Designing a minibinder for a Parcubacteria zinc ABC transporter substrate-binding protein

A tryptophan on a helix is the most distinctive residue of this site, which also offers tyrosines, aliphatic side chains and charges of both signs. The target is a zinc ABC transporter substrate-binding protein from the Parcubacteria group, possibly a single domain of it. Structures and binding effects here are model predictions, so experiments might show something different.

Target sequence: MDIFEEIKKLNFPKGEYIVVGSGIMKVKGIRDTNDLDIVVTPELFEKCKNDGWEINEWTKVGIEGKEWLKKGDVDVYAQLSRKNGSLSVEDLLKNSEEINGISFITLEALIDFKREYGRPKDFEDIKMIENYLLSK

Starting binder, 63 residues: PPEAAAWYRDFFRSFSPRQQRAVLAMIRRERGEADNPLSDEAFFDRLSPEELVDFFGRHFFPR

Predicted structure:
């Protein structure tokens, strides 16, 4: 997946979204990914919903803060859920890295999120990120 | 990771009863256990830490 071509196709307004998840690993050359995870403002989330993006079950039953929309390999969220609360686009942009005009969460922030989520793949990813950071 | 599984149990328990039923219906469906006669409480209590992390990680958080 070419992350920048996919984002260009989305045509999202600057400042209303940030790339989260493993996208930063792909653009840094740490590993490949077939998924693009994006946190957007509530307004852009509603626009995507109204534009016919696929709605997950949790949006149908109203599980606040856990809704996401899907179009192809792109997942869109209105917030990044944490163990204690959630982070908006505005919150995430305060600790972000801009690459080719696109805002991404930092590798350091991604490690913290992955430690909290605790999936087996997350620990593999943390090792790859740490090796990358040490090699610099 | 034990801390993640414990957190996912608390996370599930924070939902309303209606939301909990919807989540458990999805877990049952994905596992091919829609017709399992166990109560929702007994069914949920049998889920391993690994199964909890896998389900909640896939459905609620970015990859």
């Amino acid at each position: 997946m070419d992350i920048f071509e996919e984002i260009k196709k989305l045509n999202f307004p600057k400042g209303e979204y940030i790339v989260v998840g493993s996208g930063i690993m792909k653009v840094k050359g740490i590993r490949d990914t077939n998924d693009l995870d994006i946190v957007v403002t509530p307004e852009l989330f509603e626009k995507c919903k109204n534009d016919g993006w696929e709605i997950n079950e949790w949006t149908k039953v109203g599980i606040e803060g856990k809704e996401w929309l899907k179009k192809g390999d792109v997942d869109v969220y209105a917030q990044l859920s944490r163990k204690n609360g959630s982070l908006s686009v505005e919150d995430l942009l305060k600790n972000s890295e801009e690459i080719n005009g696109i805002s991404f969460i930092t590798l350091e922030a991604l490690i913290d999120f992955k430690r909290e989520y605790g999936r087996p793949k997350d620990f593999e990813d943390i090792k790859m990120i740490e090796n990358y950071l040490l090699s610099k | 990771p034990p801390e993640a599984a414990a957190w996912y149990r608390d996370f599930f328990r924070s939902f309303s009863p209606r939301q909990q039923r919807a989540v458990l219906a999805m877990i049952r469906r994905e596992r091919g256990e829609a017709d399992n006669p166990l109560s929702d409480e007994a069914f949920f209590d049998r889920l391993s830490p690994e199964e909890l992390v896998d389900f909640f990680g896939r459905h609620f958080f970015p990859r």

Each design makes substitutions in the binder and is compared with the best design so far, initially the starting sequence.

What does p.Pro1Val/p.Tyr8Arg/p.Pro62Gly do? Predicted binding is much weaker, and the binder cannot be placed reliably. In the starting design, Pro1 touches target Gly118 and Phe123, Tyr8 packs against target Tyr117 and hydrogen-bonds to its backbone, and Pro62 nestles among target Val20, Asp37, Tyr77, Leu80 and Tyr117. Glycine would leave that pocket empty, though any of the substitutions could contribute.

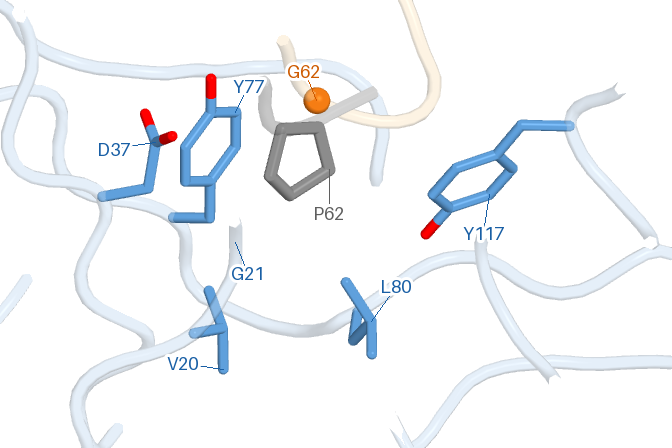
The p.Pro62Gly site with target Val20, Tyr77 and Leu80, with the old side chain gray, the new one orange and target residues blue. Each close-up shows one of several predicted models, with close polar atoms joined by dashes; only those that persist from model to model count as bonds in the text.

How does p.Val53Asp/p.Pro62Trp/p.Arg63Lys fare? It ranks far worse, with no dependable arrangement of the complex. Val53 lies against target Arg119, and the binder's terminal Arg63 forms a salt bridge with target Asp35. Lysine keeps the charge with less reach, and tryptophan may overfill the proline's pocket, but their effects cannot be separated.

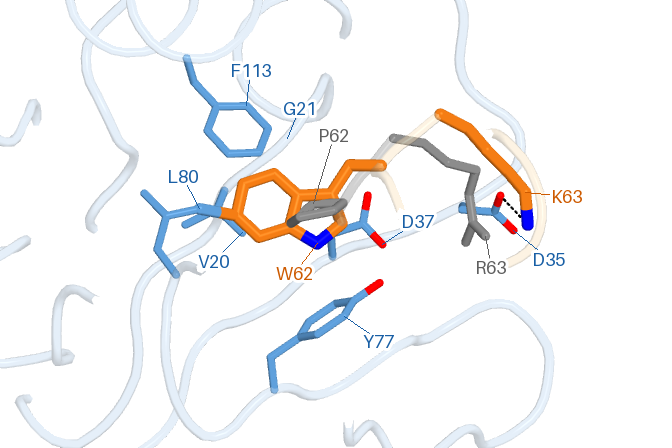
The p.Pro62Trp/p.Arg63Lys sites with target Val20, Asp35, Asp37 and Tyr77.

What about p.Val53Arg alone? It is predicted to be beneficial and is carried forward. Where valine on helix 4 meets only target Arg119, arginine also reaches target Pro120. Its long aliphatic stem probably covers more of this loop, despite the like charge nearby.

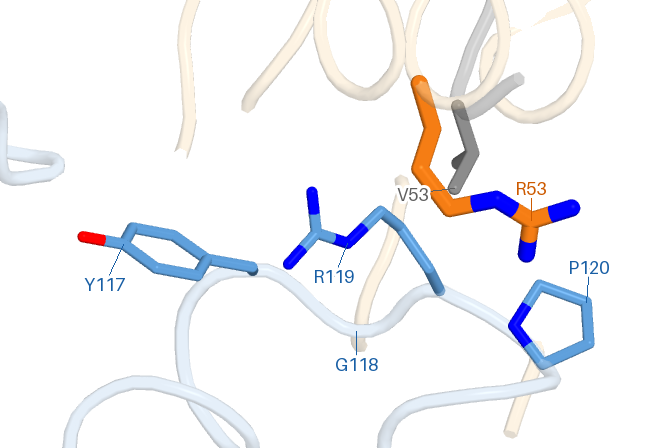
The p.Val53Arg site with target Gly118, Arg119 and Pro120.

What follows from p.Phe61Leu? It is predicted to be neutral and is not kept. In the binder's tail, leucine retains the packing against target Tyr117 but loses the contact with target Ser81 and a backbone hydrogen bond to target Arg119. Gains elsewhere, including a bond from binder Arg53 to the backbone of target Gly118, may compensate. An aromatic ring seems dispensable here.

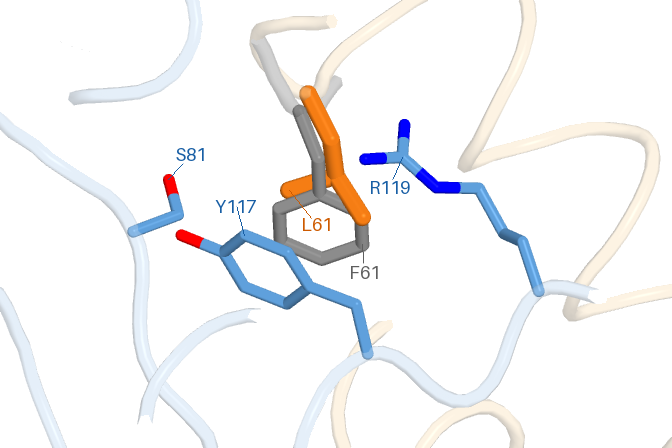
The p.Phe61Leu site with target Ser81, Tyr117 and Arg119.

Does p.Arg18Gln change anything? It ranks about the same, so arginine stays. Arg18 on helix 2 hydrogen-bonds to the backbone of target Val61, whereas glutamine makes no lasting contact. That bond apparently contributes little.

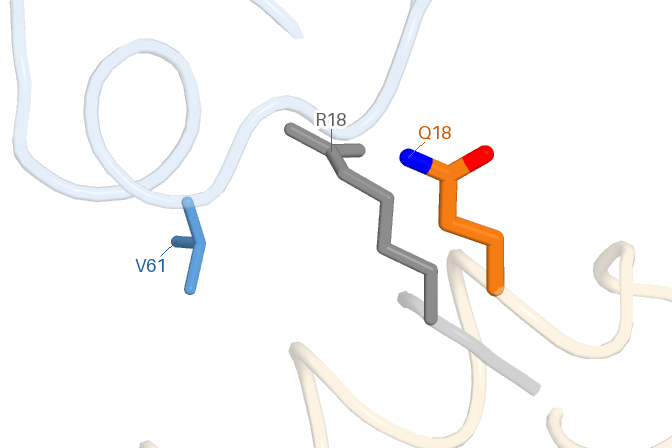
The p.Arg18Gln site with target Val61.

Where does p.Arg18Ile/p.Gly57Ala/p.Arg63Phe rank? Far worse, and its position on the target is uncertain. Phenylalanine cannot reproduce the Arg63 salt bridge, and alanine may crowd the spot where the Gly57 backbone bonds to target Arg119. These seem likelier causes than losing Arg18, although isoleucine there is not tested alone.

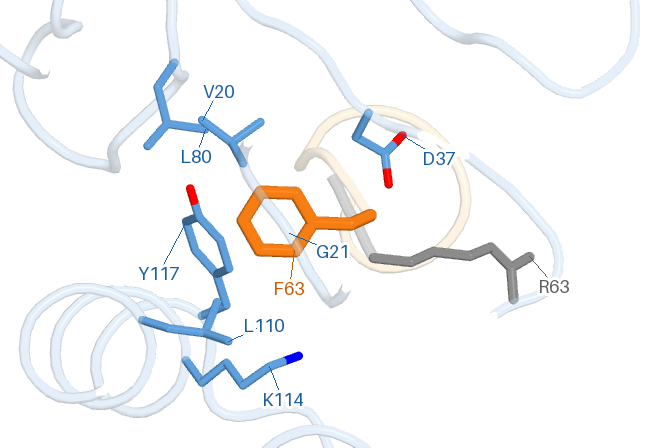
The p.Arg63Phe site with target Val20, Asp37, Lys114 and Tyr117.

What is the effect of p.Phe60Met/p.Phe61Leu/p.Pro62Leu? The set is computed to be unfavorable. Met60 still touches target Trp58 and Lys66, and Leu62 keeps the proline's pocket contacts while adding target Tyr117. Binder Arg63 trades a backbone bond to target Lys114 for one to target Lys121. Since Leu61 alone is neutral, the loss of a ring at 60 or of rigidity at 62 may be responsible.

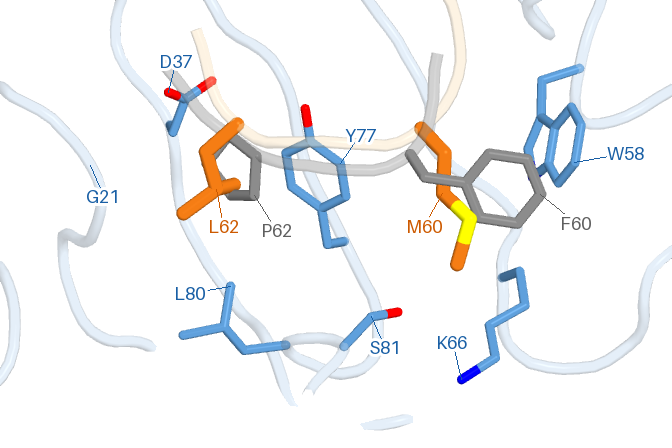
The p.Phe60Met/p.Pro62Leu sites with target Trp58, Lys66, Tyr77 and Leu80.

How does p.Phe15Trp/p.Arg29Phe/p.Phe60His compare? Predicted binding is stronger, making this the best design so far. The larger Trp15, in the loop before helix 2, adds target Ile63 to its contact with target Lys66. His60 leaves target Trp58 and Lys66 and uses its polar ring to hydrogen-bond with target Ser81. Binder Arg18 and Gln19 gain a salt bridge and a hydrogen bond, respectively, with target Glu64. Position 29 makes no persistent contact before or after, and no single substitution can be credited.

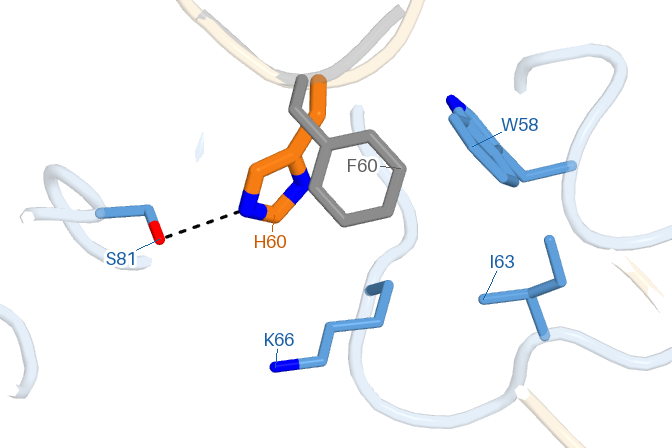
The p.Phe60His site with target Trp58, Lys66 and Ser81.

What happens with p.Pro1Lys/p.Met26Pro/p.Gly57Asp? It is expected to hurt badly, and no trustworthy complex emerges. Pro1 rests on target Phe123, while Met26 only grazes target Glu57 and Val61. Proline could disrupt helix 2, and aspartate adds bulk and charge where Gly57 approaches target Arg119.

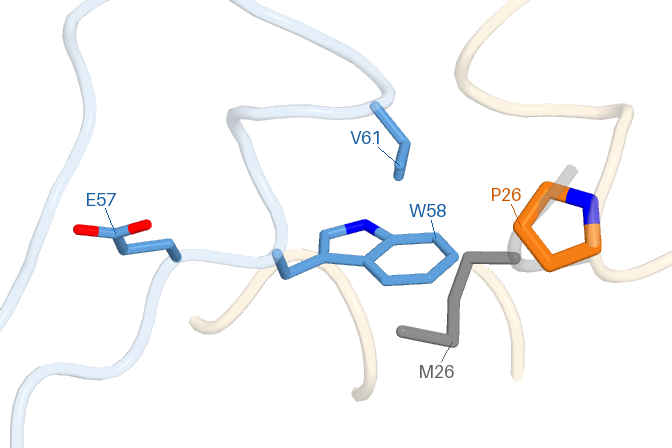
The p.Met26Pro site with target Glu57, Trp58 and Val61.

And p.Trp7Tyr/p.Phe11Met/p.Pro62Asn? This design ranks far worse and cannot be positioned with confidence. Trp7 on helix 1 lies against target Lys83 and Glu116 and hydrogen-bonds to the latter's backbone, while Phe11 makes only glancing contact. Tyrosine may miss that bond, and a polar asparagine probably suits the largely hydrophobic pocket around binder position 62 poorly.

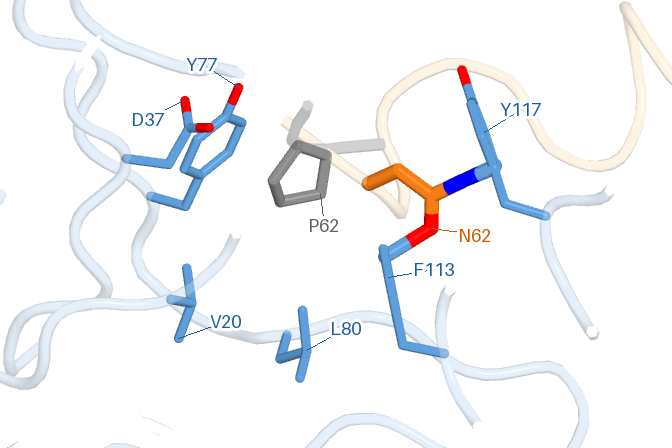
The p.Pro62Asn site with target Val20, Asp37, Tyr77 and Leu80.

What comes of p.Trp15Phe/p.Asp45Glu/p.His60Phe? Predicted binding is weaker. Phe15 loses hold of target Ile63 and Lys66, and Phe60 touches those residues instead of bonding to target Ser81. Binder Gln19 also loses its bond to target Glu64. Position 45 stays out of the interface, which suggests that Trp15, His60 or both underlie the earlier gain.

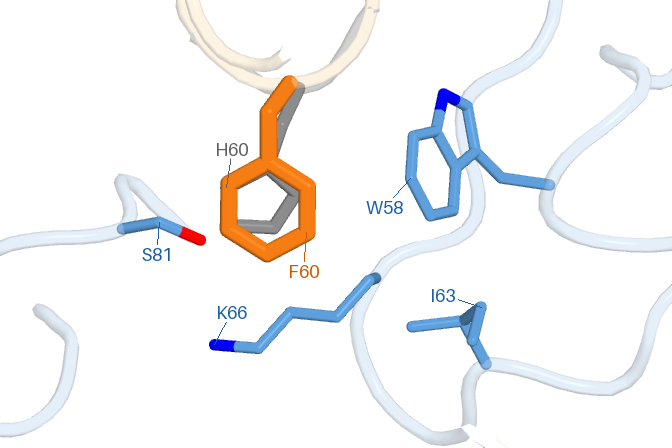
The p.His60Phe site with target Ile63, Lys66 and Ser81.

What does p.Pro62Asp do by itself? It is computed to be highly unfavorable, leaving no credible binding arrangement. Aspartate would bring a negative charge beside target Asp37 and among target Val20, Tyr77 and Leu80, while freeing the tail's backbone. Together with the milder result of the design containing Leu62, this suggests that the pocket prefers a modest nonpolar side chain.

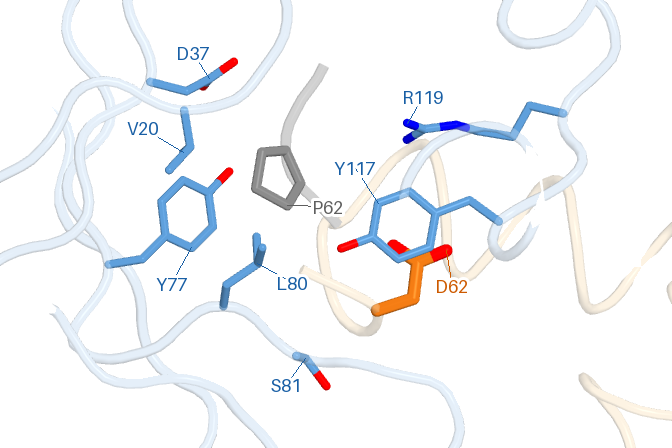
The p.Pro62Asp variant overlaid on the earlier design's pose, with target Val20, Asp37, Tyr77 and Leu80.

How does p.Arg9Pro/p.Met26Gln/p.Asp45Ala perform? It ranks better, and all three substitutions are carried forward. Gln26 settles against target Trp58, where methionine only brushed neighboring residues. Binder Gln19 regains contact with target Ile63, while binder Arg18 loses its salt bridge. Positions 9 and 45 have no regular contact with the target but could affect the binder's fold, so the gain cannot be assigned to glutamine alone.

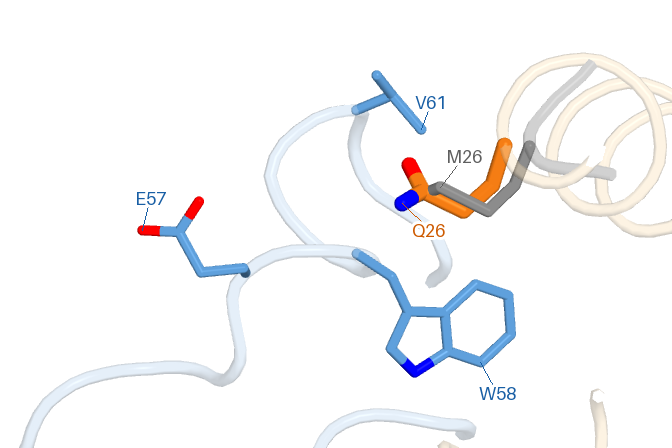
The p.Met26Gln site with target Glu57, Trp58 and Val61.

What is the outcome of p.Ala22Asp? It is predicted to be strongly deleterious, and the binder's placement becomes unreliable. Ala22 on helix 2 sits against target Ile63. A larger, charged group probably cannot fit or stay hydrated against that hydrophobic side chain.

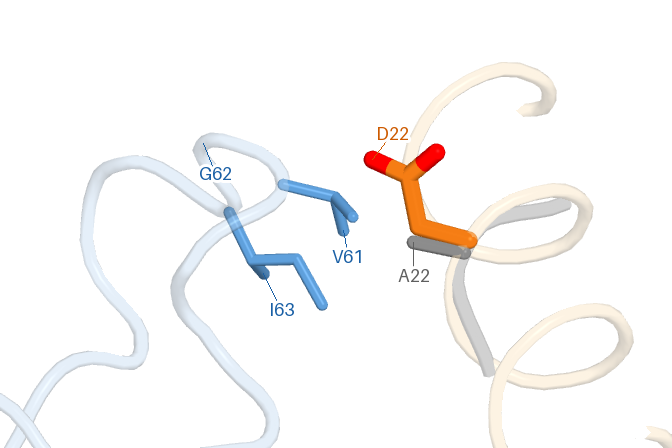
The p.Ala22Asp variant overlaid on the earlier design's pose, with target Val61, Gly62 and Ile63.

Where does p.Ala4Phe/p.Gln26Ile/p.Arg53Met stand? Predicted binding is far weaker, with no convincing model of the complex. Phenylalanine may be too large where Ala4 meets target Phe123, and branched isoleucine may fit target Trp58 less well. Methionine cannot make the side-chain hydrogen bond that Arg53 offers the backbone of target Gly118. Which matters most is unresolved.

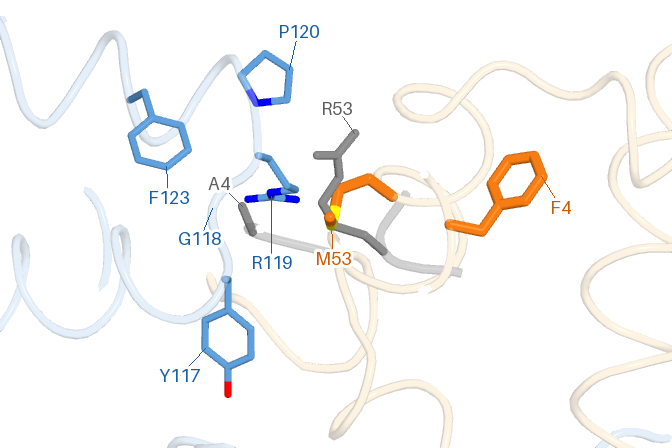
The p.Ala4Phe/p.Arg53Met sites with target Gly118, Arg119, Pro120 and Phe123.

What does p.Pro1Leu/p.Phe11Ser/p.His59Phe bring? It ranks much worse, and how it would sit on the target is unclear. His59 packs against target Trp58, with a backbone hydrogen bond to target Trp68, and a bulkier ring might disturb both. Serine at 11 could weaken the binder's own packing, and Pro1's contact with target Phe123 is also at stake.

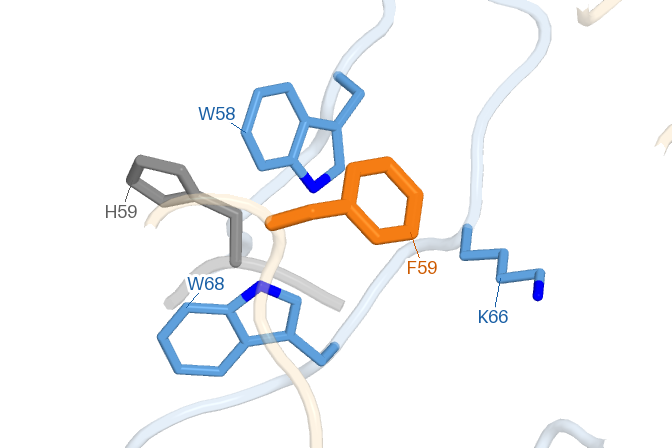
The p.His59Phe site with target Trp58, Lys66 and Trp68.

How does p.Arg63Met turn out? It is expected to hurt greatly, and the complex is no longer reliably modelled. Arg63 forms salt bridges with target Asp35 and Asp75, despite nearby target Lys70, and its backbone bonds to target Asp37 and Lys114. Methionine is long but uncharged, so losing the salt bridges is the likely cause. The earlier lysine design has other substitutions too, leaving open whether charge alone suffices.

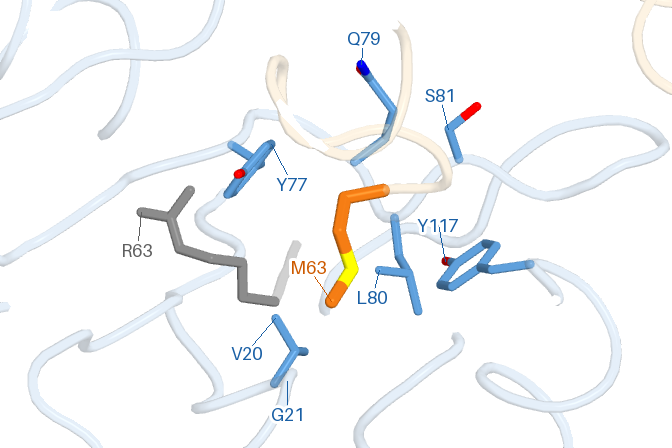
The p.Arg63Met variant overlaid on the earlier design's pose, with target Val20, Tyr77, Leu80 and Tyr117.

What about p.Trp7Phe? Predicted binding is much weaker. Phenylalanine still touches target Lys83 but loses both the packing and the hydrogen bond with target Glu116. The indole's size and NH donor therefore seem important, consistent with the earlier design containing Tyr7.

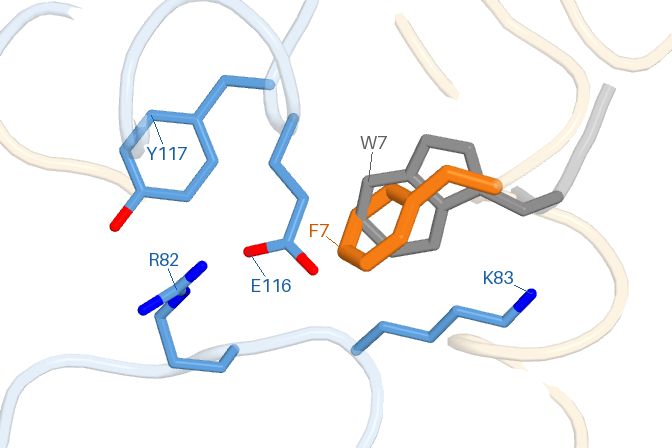
The p.Trp7Phe site with target Lys83, Glu116 and Tyr117.

The best design overall is p.Arg9Pro/p.Phe15Trp/p.Met26Gln/p.Arg29Phe/p.Asp45Ala/p.Val53Arg/p.Phe60His. It ranks far better than the starting design, and its interface is predicted with confidence.

Final binder: PPEAAAWYPDFFRSWSPRQQRAVLAQIRFERGEADNPLSDEAFFARLSPEELRDFFGRHHFPR

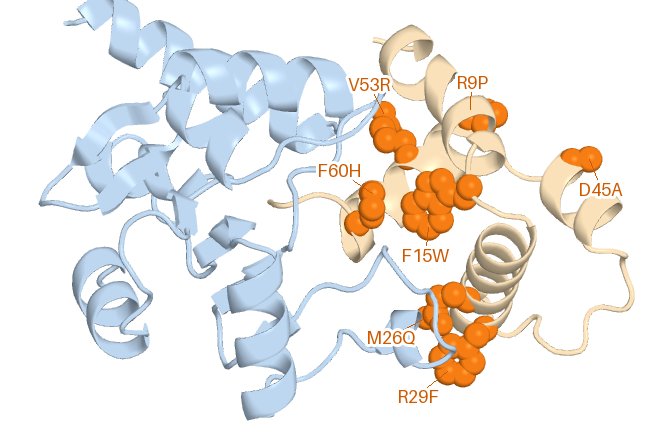
The whole final complex, with the target pale blue, the binder pale orange and side chains that differ from the start as orange spheres.

For this target, the predictions favor a binder tail with proline at 62, in the pocket of target Val20, Tyr77 and Leu80, and arginine at 63, facing target Asp35 and Asp75. They favor tryptophan at 7 to reach target Glu116, a small nonpolar residue at 22 against target Ile63, and arginine at 53 along target Gly118 to Pro120. Trp15, Gln26 and His60 are supported only in combinations. Binder Val23, Phe55 and His59 help cover target Trp58, and Tyr8 and Gly57 supply hydrogen bonds, but none is tested alone. Binder position 18 tolerates glutamine, and 61 tolerates leucine. The predictions argue most clearly against a negative charge at 22 or 62, removing the positive charge at 63, and shrinking the ring at 7.